Q: What is the target, and where is the site?

A: It is a dipeptidase from bacterium SM23_57, possibly just one domain of it. The site is a mostly helical surface mixing hydrophobic, polar and charged side chains. All structures and outcomes here are computed rather than measured.

Q: The target sequence is: MSQSRGWLPDPVGGVYWYGVDDTYVTCYFPLYCGINRIPRSFTVGSLQKFSWESAWWVFNFAANFCNLKYSYMIQDLQAVQSELEGNFLTLQPSVEKTAVELYKSDSELMTRYLTDYSVSNGEMVVERWKQLGEDLICKYNDGYVKDENGRPQGVGYPEPWLREVVKSRPDQFLIPVEEDIPESKLVD

The starting minibinder is: GLADMYDKAAELFLYAVKNGLSSDEFEELLEELGYGFGEEDADDFQFYFNPFFNVYKEYRASR

Structure prediction before any mutation:
Amino acid sequence: MSQSRGWLPDPVGGVYWYGVDDTYVTCYFPLYCGINRIPRSFTVGSLQKFSWESAWWVFNFAANFCNLKYSYMIQDLQAVQSELEGNFLTLQPSVEKTAVELYKSDSELMTRYLTDYSVSNGEMVVERWKQLGEDLICKYNDGYVKDENGRPQGVGYPEPWLREVVKSRPDQFLIPVEEDIPESKLVD
Amino acid sequence: GLADMYDKAAELFLYAVKNGLSSDEFEELLEELGYGFGEEDADDFQFYFNPFFNVYKEYRASR
């Protein structure tokens, strides 16, 4: 999803809200058009090998794992999504105001700032999604769903399926996430 | 809130740029600002603060 604001300097006026998966399971973060690098986590990965270093695998794990107890787990995922996306939206006016002021002082410094801000946001989202994946394992791995008081309630789920997901098997092919899988440019 | 914390850090960043502060001087100002927030807010503040510090440090080192 993109925004184009003609009243802002070109490097700031264009922003691309990037997310890996479908809207309900992704986490959009802003990438400004004036940046000169992208988050490393979004440039690495292979369909043949699971990796916590790959944003695609981190998001695919969380989305796939949520299918185990969807009505419970999607709520946990979307709570994190709402927090992070809400923070990015809340900050957007302040970030852009600051970038405009930097542009007046030093356009190279402004480019460095927007690049580091955009990259840091993407890496933070990936790290938070890793933590979300771990939290989901802890909360749902023993077949219990905790109530509002933190007490376990047994709902059961197939352990073999969980082991396959954790073992880095490509269970993401059971979830329709085919679009926009990046070509690997890092394969030697 | 979060925007207020960011705006205060951004003001310090712009001040540091205009006045040619050292990276150490800028870091001290940002740390003092961070202490003004509760522990729960400090992590969010520190995250959004790091890009200012990292970029400034590289900028100063390149000069």

How do they meet?

A: The binder, residues 1 to 63, lays its first and third helices against target residues between Asn87 and Met124. Each round is compared with the incumbent, the best design so far.

Q: What does F13L+S62D do?

A: Predicted binding is much weaker. Phe13, in the binder's first helix, spans the target's Leu102 and Leu109, while the smaller leucine reaches only Leu102. Binder Asp62 forms a salt bridge with target Arg112 but sits near the like-charged Glu108. Either substitution could be costly.

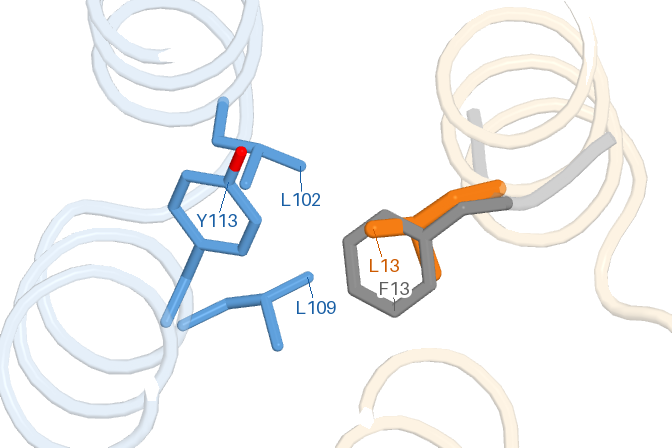
F13L beside target Leu102, Leu109 and Tyr113, with the old side chain gray, the new one orange and target residues blue. Only one of the repeated predictions is pictured each time, with dashes for its possible hydrogen bonds; some don't hold up in repeat predictions, and the text doesn't count them.

Q: And Y6F+E58V+R63K?

A: The calculation strongly disfavors it and finds no reliable placement. In the incumbent, Tyr6 rests against target Leu91, Ser94 and Val95 and hydrogen-bonds to Tyr113. Binder Glu58 grazes target Arg112, and the terminal Arg63 pairs with target Asp106. No single substitution can be blamed.

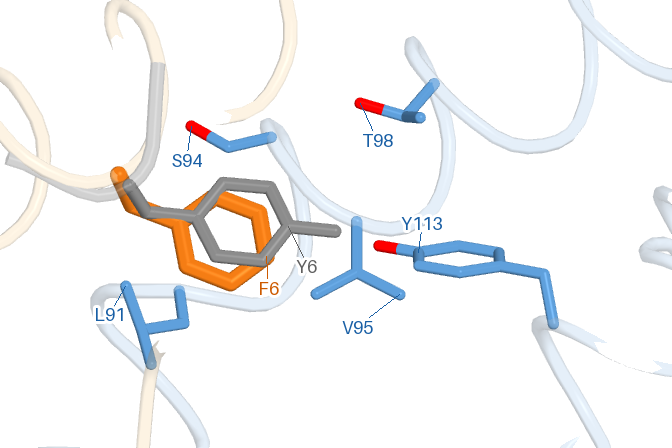
Y6F near target Leu91, Ser94, Val95 and Tyr113.

Q: What about G38P+Y48F?

A: The modelled interface improves, making this the incumbent. Binder position 48, in the third helix, meets target Leu91 with either ring, and position 38 makes no lasting target contact. Proline might stiffen its loop, but the contacts do not explain the gain.

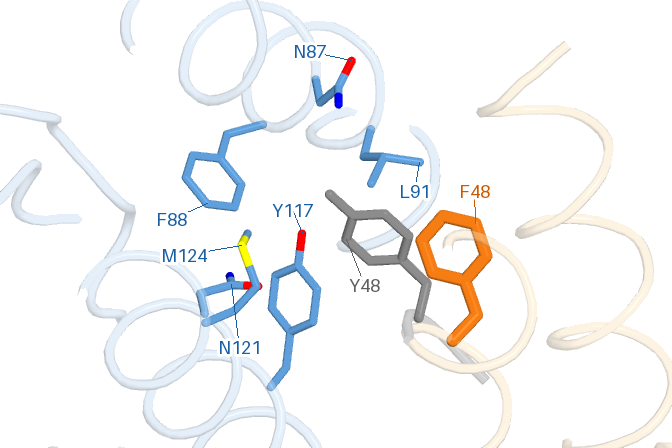
Y48F near target Phe88, Leu91 and Tyr117.

Q: How does Y6R+F13A fare?

A: It is a far poorer predicted binder, with no dependable binding mode. Binder Tyr6 had covered target Leu91 and Val95, and Phe13 had met Leu102. Putting a charge on one hydrophobic patch and stripping a ring from another plausibly undermines the first helix's fit.

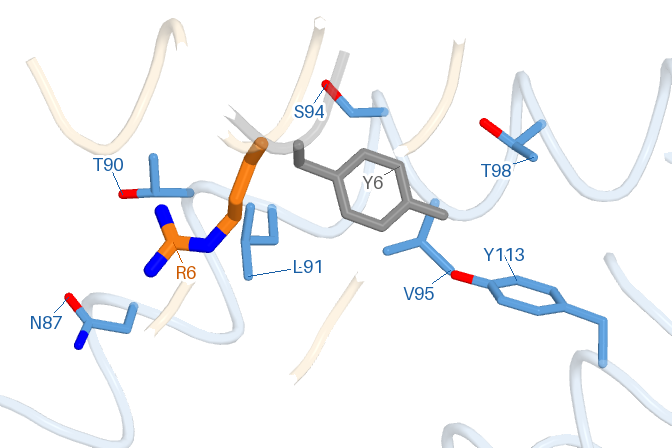
Y6R, laid onto the earlier design's pose, near target Leu91, Val95 and Tyr113.

Q: What comes of E28A+Y59H?

A: Predicted binding is stronger, and both substitutions carry forward. Binder Tyr59 touched only target Leu109 in the incumbent. His59 also reaches Glu108 and hydrogen-bonds to Asp106 and Arg112. Histidine can donate and accept hydrogen bonds, which may suit this charged patch. Ala28, in the second helix, makes no stable target contact but could contribute indirectly.

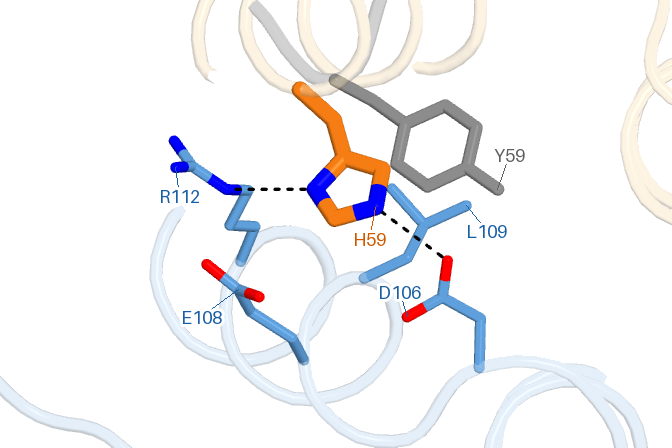
Y59H among target Asp106, Glu108, Leu109 and Arg112.

Q: And L2F+V17I?

A: The modelled interaction gets much weaker. Binder position 2 still meets target Asn87 and Leu91, and position 17 still meets Leu109. Elsewhere, binder Phe13 loses Leu109, Phe52 loses Thr98, and His59 loses its hydrogen bond to Asp106. The bulkier side chains may shift the binder.

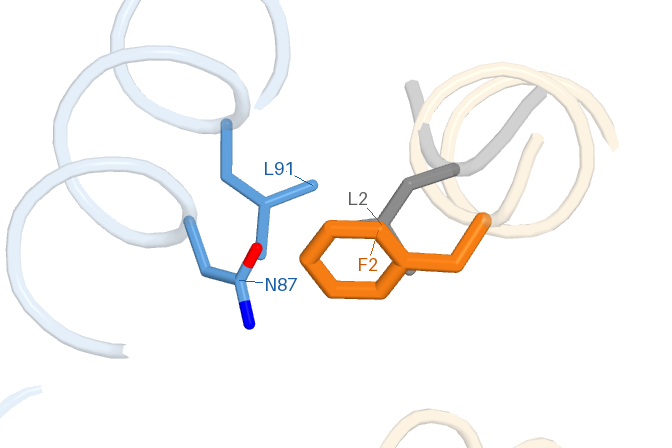
L2F beside target Asn87 and Leu91.

Q: What does Y6T+F13I do?

A: This is heavily disfavored by the calculation, and its placement is uncertain. Both binder rings give way to smaller, branched side chains, which probably cannot cover target Leu91, Val95 and Tyr113 from position 6, or Leu102 and Leu109 from position 13.

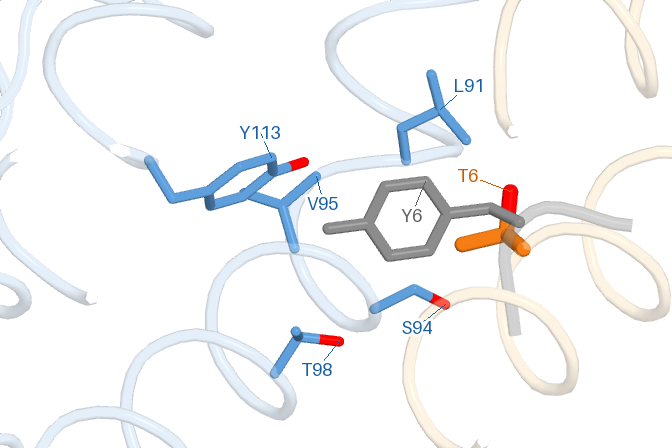
Y6T, laid onto the earlier design's pose, near target Leu91, Val95 and Tyr113.

Q: How about D7H+F48W+F52H?

A: The modelled interface deteriorates sharply. Binder His7 only brushes target Ser94, where aspartate made a hydrogen bond, and Trp48 loses Leu91. His52 keeps Tyr113 and hydrogen-bonds to it, but lets go of Thr98. New contacts from binder Tyr6 and Phe13 apparently do not compensate.

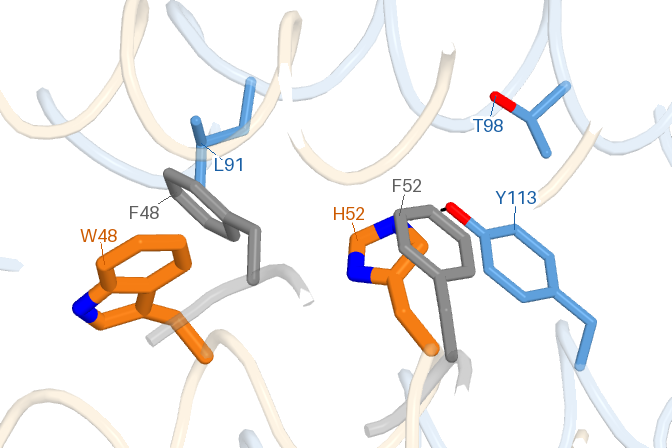
F52H and F48W near target Leu91, Thr98 and Tyr113.

Q: What happens with L2M+F48M+H59M?

A: Predicted binding is far weaker. Binder Met2 adds a contact with target Thr90, but Met48 loses Leu91. Met59 retains only Leu109, without histidine's hydrogen bonds. Flexible chains may be poor stand-ins for these rings.

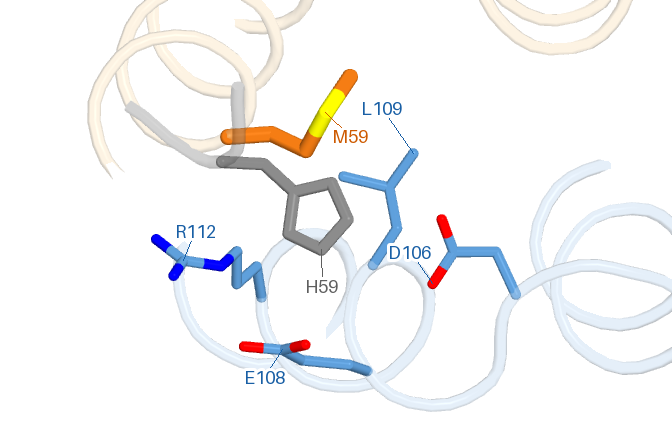
H59M near target Asp106, Glu108, Leu109 and Arg112.

Q: And Y6T+R63T?

A: It is a much poorer predicted binder, lacking a trustworthy placement. The binder gives up both Tyr6's ring and Arg63's salt bridge to target Asp106. Threonine at 6 features in a second large loss, which casts suspicion on it without isolating it.

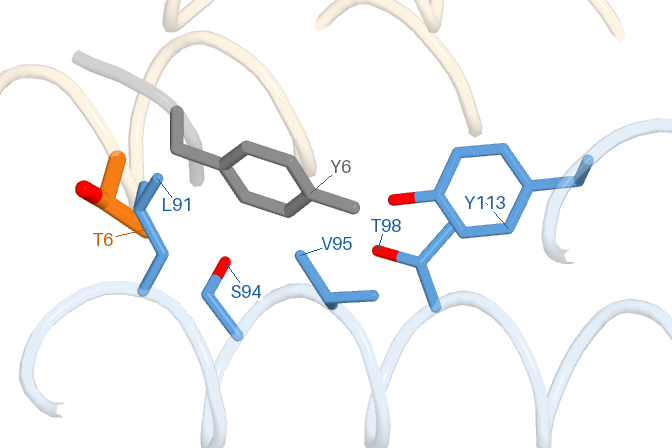
Y6T near target Leu91, Val95 and Tyr113.

Q: What about L2H+V17Y?

A: The calculation strongly disfavors it and settles on no clear arrangement. Binder Leu2 lay against target Asn87 and Leu91, and Val17 against Leu109. Larger, more polar rings may fit these spots badly.

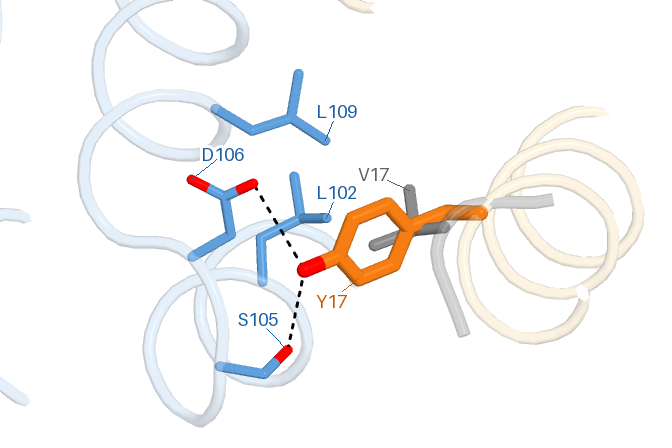
V17Y near target Leu102, Asp106 and Leu109.

Q: How does A3I+V55L fare?

A: The modelled interface deteriorates greatly. Binder Ile3 presses on target Thr90, which alanine only skimmed. Leu55 keeps Arg112 and Tyr113 but trades Asp116 for Leu109. Binder Phe48 loses Leu91 and Phe52 loses Thr98, suggesting that the added bulk displaces the third helix.

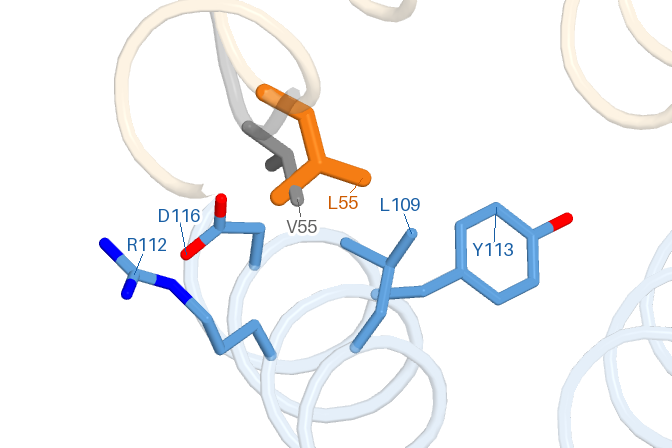
V55L among target Leu109, Arg112, Tyr113 and Asp116.

Q: What does Y6F+P51I+F53Y do?

A: It is a better predicted binder and becomes the incumbent. Binder Phe6 cannot hydrogen-bond to target Tyr113, but keeps tyrosine's packing and adds Tyr117. Ile51 lies against Tyr117 and Ser120, whereas proline merely grazed Asp116, and removing proline may also steady the helix. Tyr53 makes no persistent target contact.

Elsewhere, binder Phe47 engages target Ser120 and Met124, and Asp7 pairs with Lys97, while His59 loses Asp106. The credit is shared, but Y6F alone seems unlikely to explain its earlier round's loss.

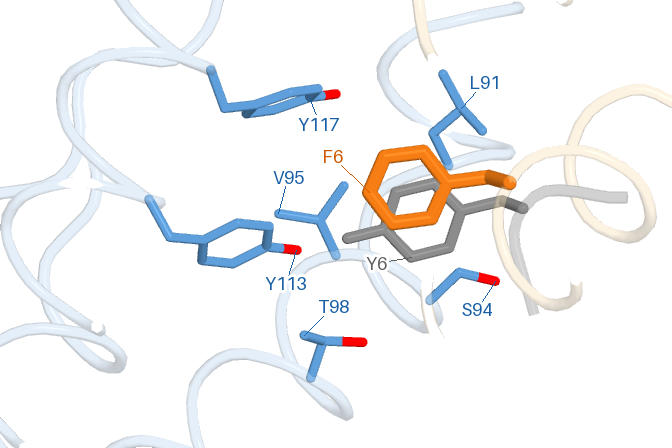
Y6F among target Leu91, Val95, Tyr113 and Tyr117.

Q: And N54A+H59F?

A: The modelled interaction gets weaker. Binder position 54 hardly meets target Asp116 either way. Phe59 adds Asp106 and Arg112 to the Leu109 contact, while binder Asp7 loses its salt bridge to Lys97. A nonpolar ring may sit less comfortably among these charges.

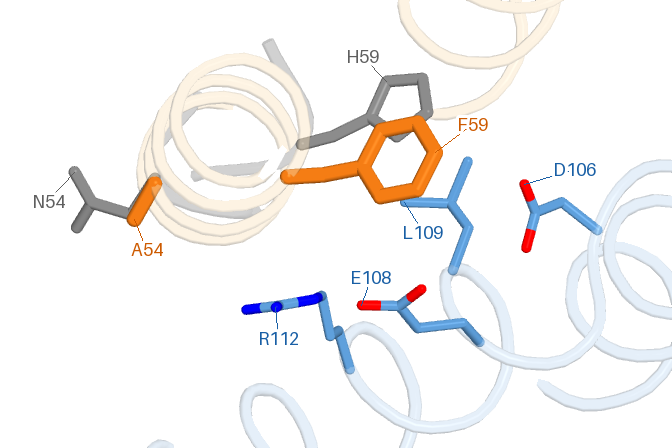
H59F and N54A near target Asp106, Leu109 and Arg112.

Q: What comes of A9M+F48Y?

A: Predicted binding is about the same, and the incumbent stays. Binder position 9 has no regular target partner before or after, and Tyr48 keeps Leu91. Either ring seems acceptable at 48, hinting that G38P mattered in the earlier gain.

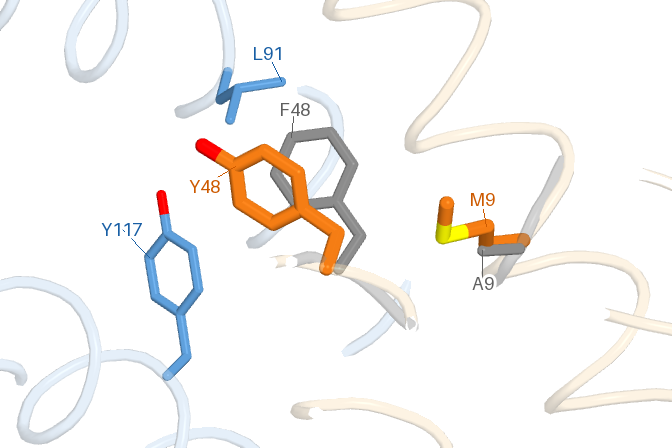
F48Y and A9M, with target Leu91 and Tyr117.

Q: How about F6A+D7E+A10M?

A: The modelled interaction gets far weaker. Binder Ala6 scarcely reaches target Leu91 and loses the ring's other partners. Glu7 keeps the hydrogen bond to Ser94 but not the Lys97 salt bridge. Met10 spreads from Thr98 onto Ser94 and Val95, apparently without making up for the ring.

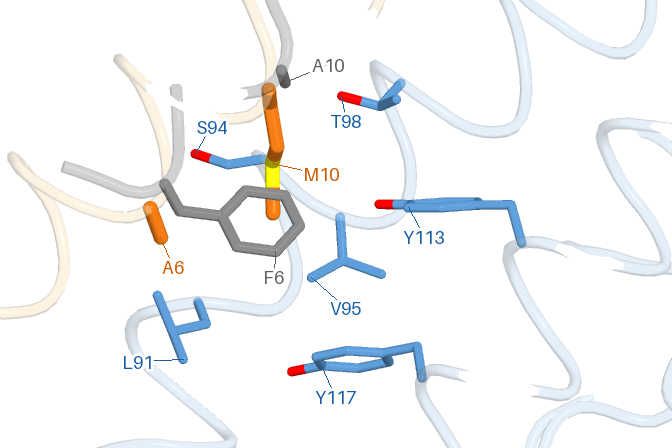
F6A and A10M near target Leu91, Val95, Thr98 and Tyr113.

Q: And D7G+E58D?

A: The calculation shows little change, so the incumbent remains. Binder Gly7 gives up the bonds to target Ser94 and Lys97. Asp58 touches target Arg112 but, like glutamate, sits near the negative Asp116. Asp7's polar contacts look dispensable, unless the two substitutions offset each other.

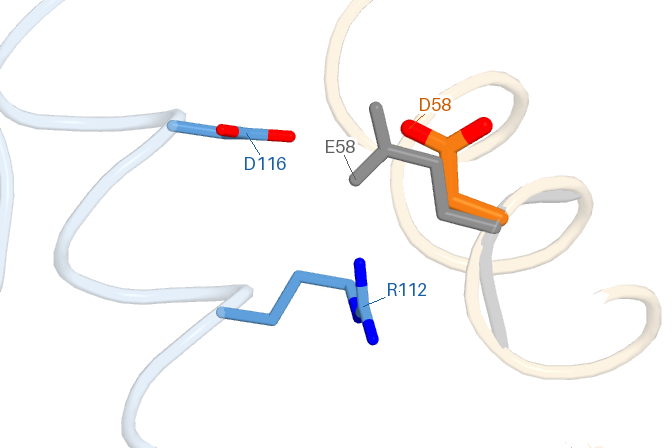
E58D beside target Arg112 and Asp116.

Q: Which design is best overall?

A: The one carrying Y6F+E28A+G38P+Y48F+P51I+F53Y+Y59H. Its predicted binding is far stronger than the start's, with a confidently modelled interface.

Its sequence is: GLADMFDKAAELFLYAVKNGLSSDEFEALLEELGYGFPEEDADDFQFFFNIFYNVYKEHRASR

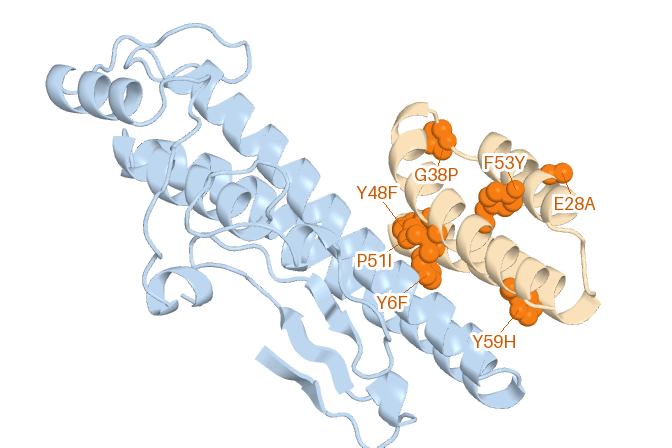
The final complex, with the target pale blue, the binder pale orange and side chains that differ from the start as orange spheres.

Q: What does this target want from a binder?

A: The predictions favor a largely hydrophobic face across two helices, though grouped substitutions make each preference an inference. On the binder's first helix, they favor Phe or Tyr at 6 against target Leu91, Val95 and Tyr113, and Phe13 across Leu102 and Leu109. Leu2, Ala10, Leu14 and Val17 fill in around them.

On the third helix, they favor Phe47 against target Met124, Phe or Tyr at 48 against Leu91, Ile51 against Tyr117, and Phe52 and Val55 against Tyr113. Histidine is preferred at 59, beside the charged patch, while binder positions 7, 9 and 58 appear more tolerant.

The predictions argue against losing the rings at binder positions 6 and 13, adding bulk at 2, 3, 17 or 55, and placing tryptophan or methionine at 48.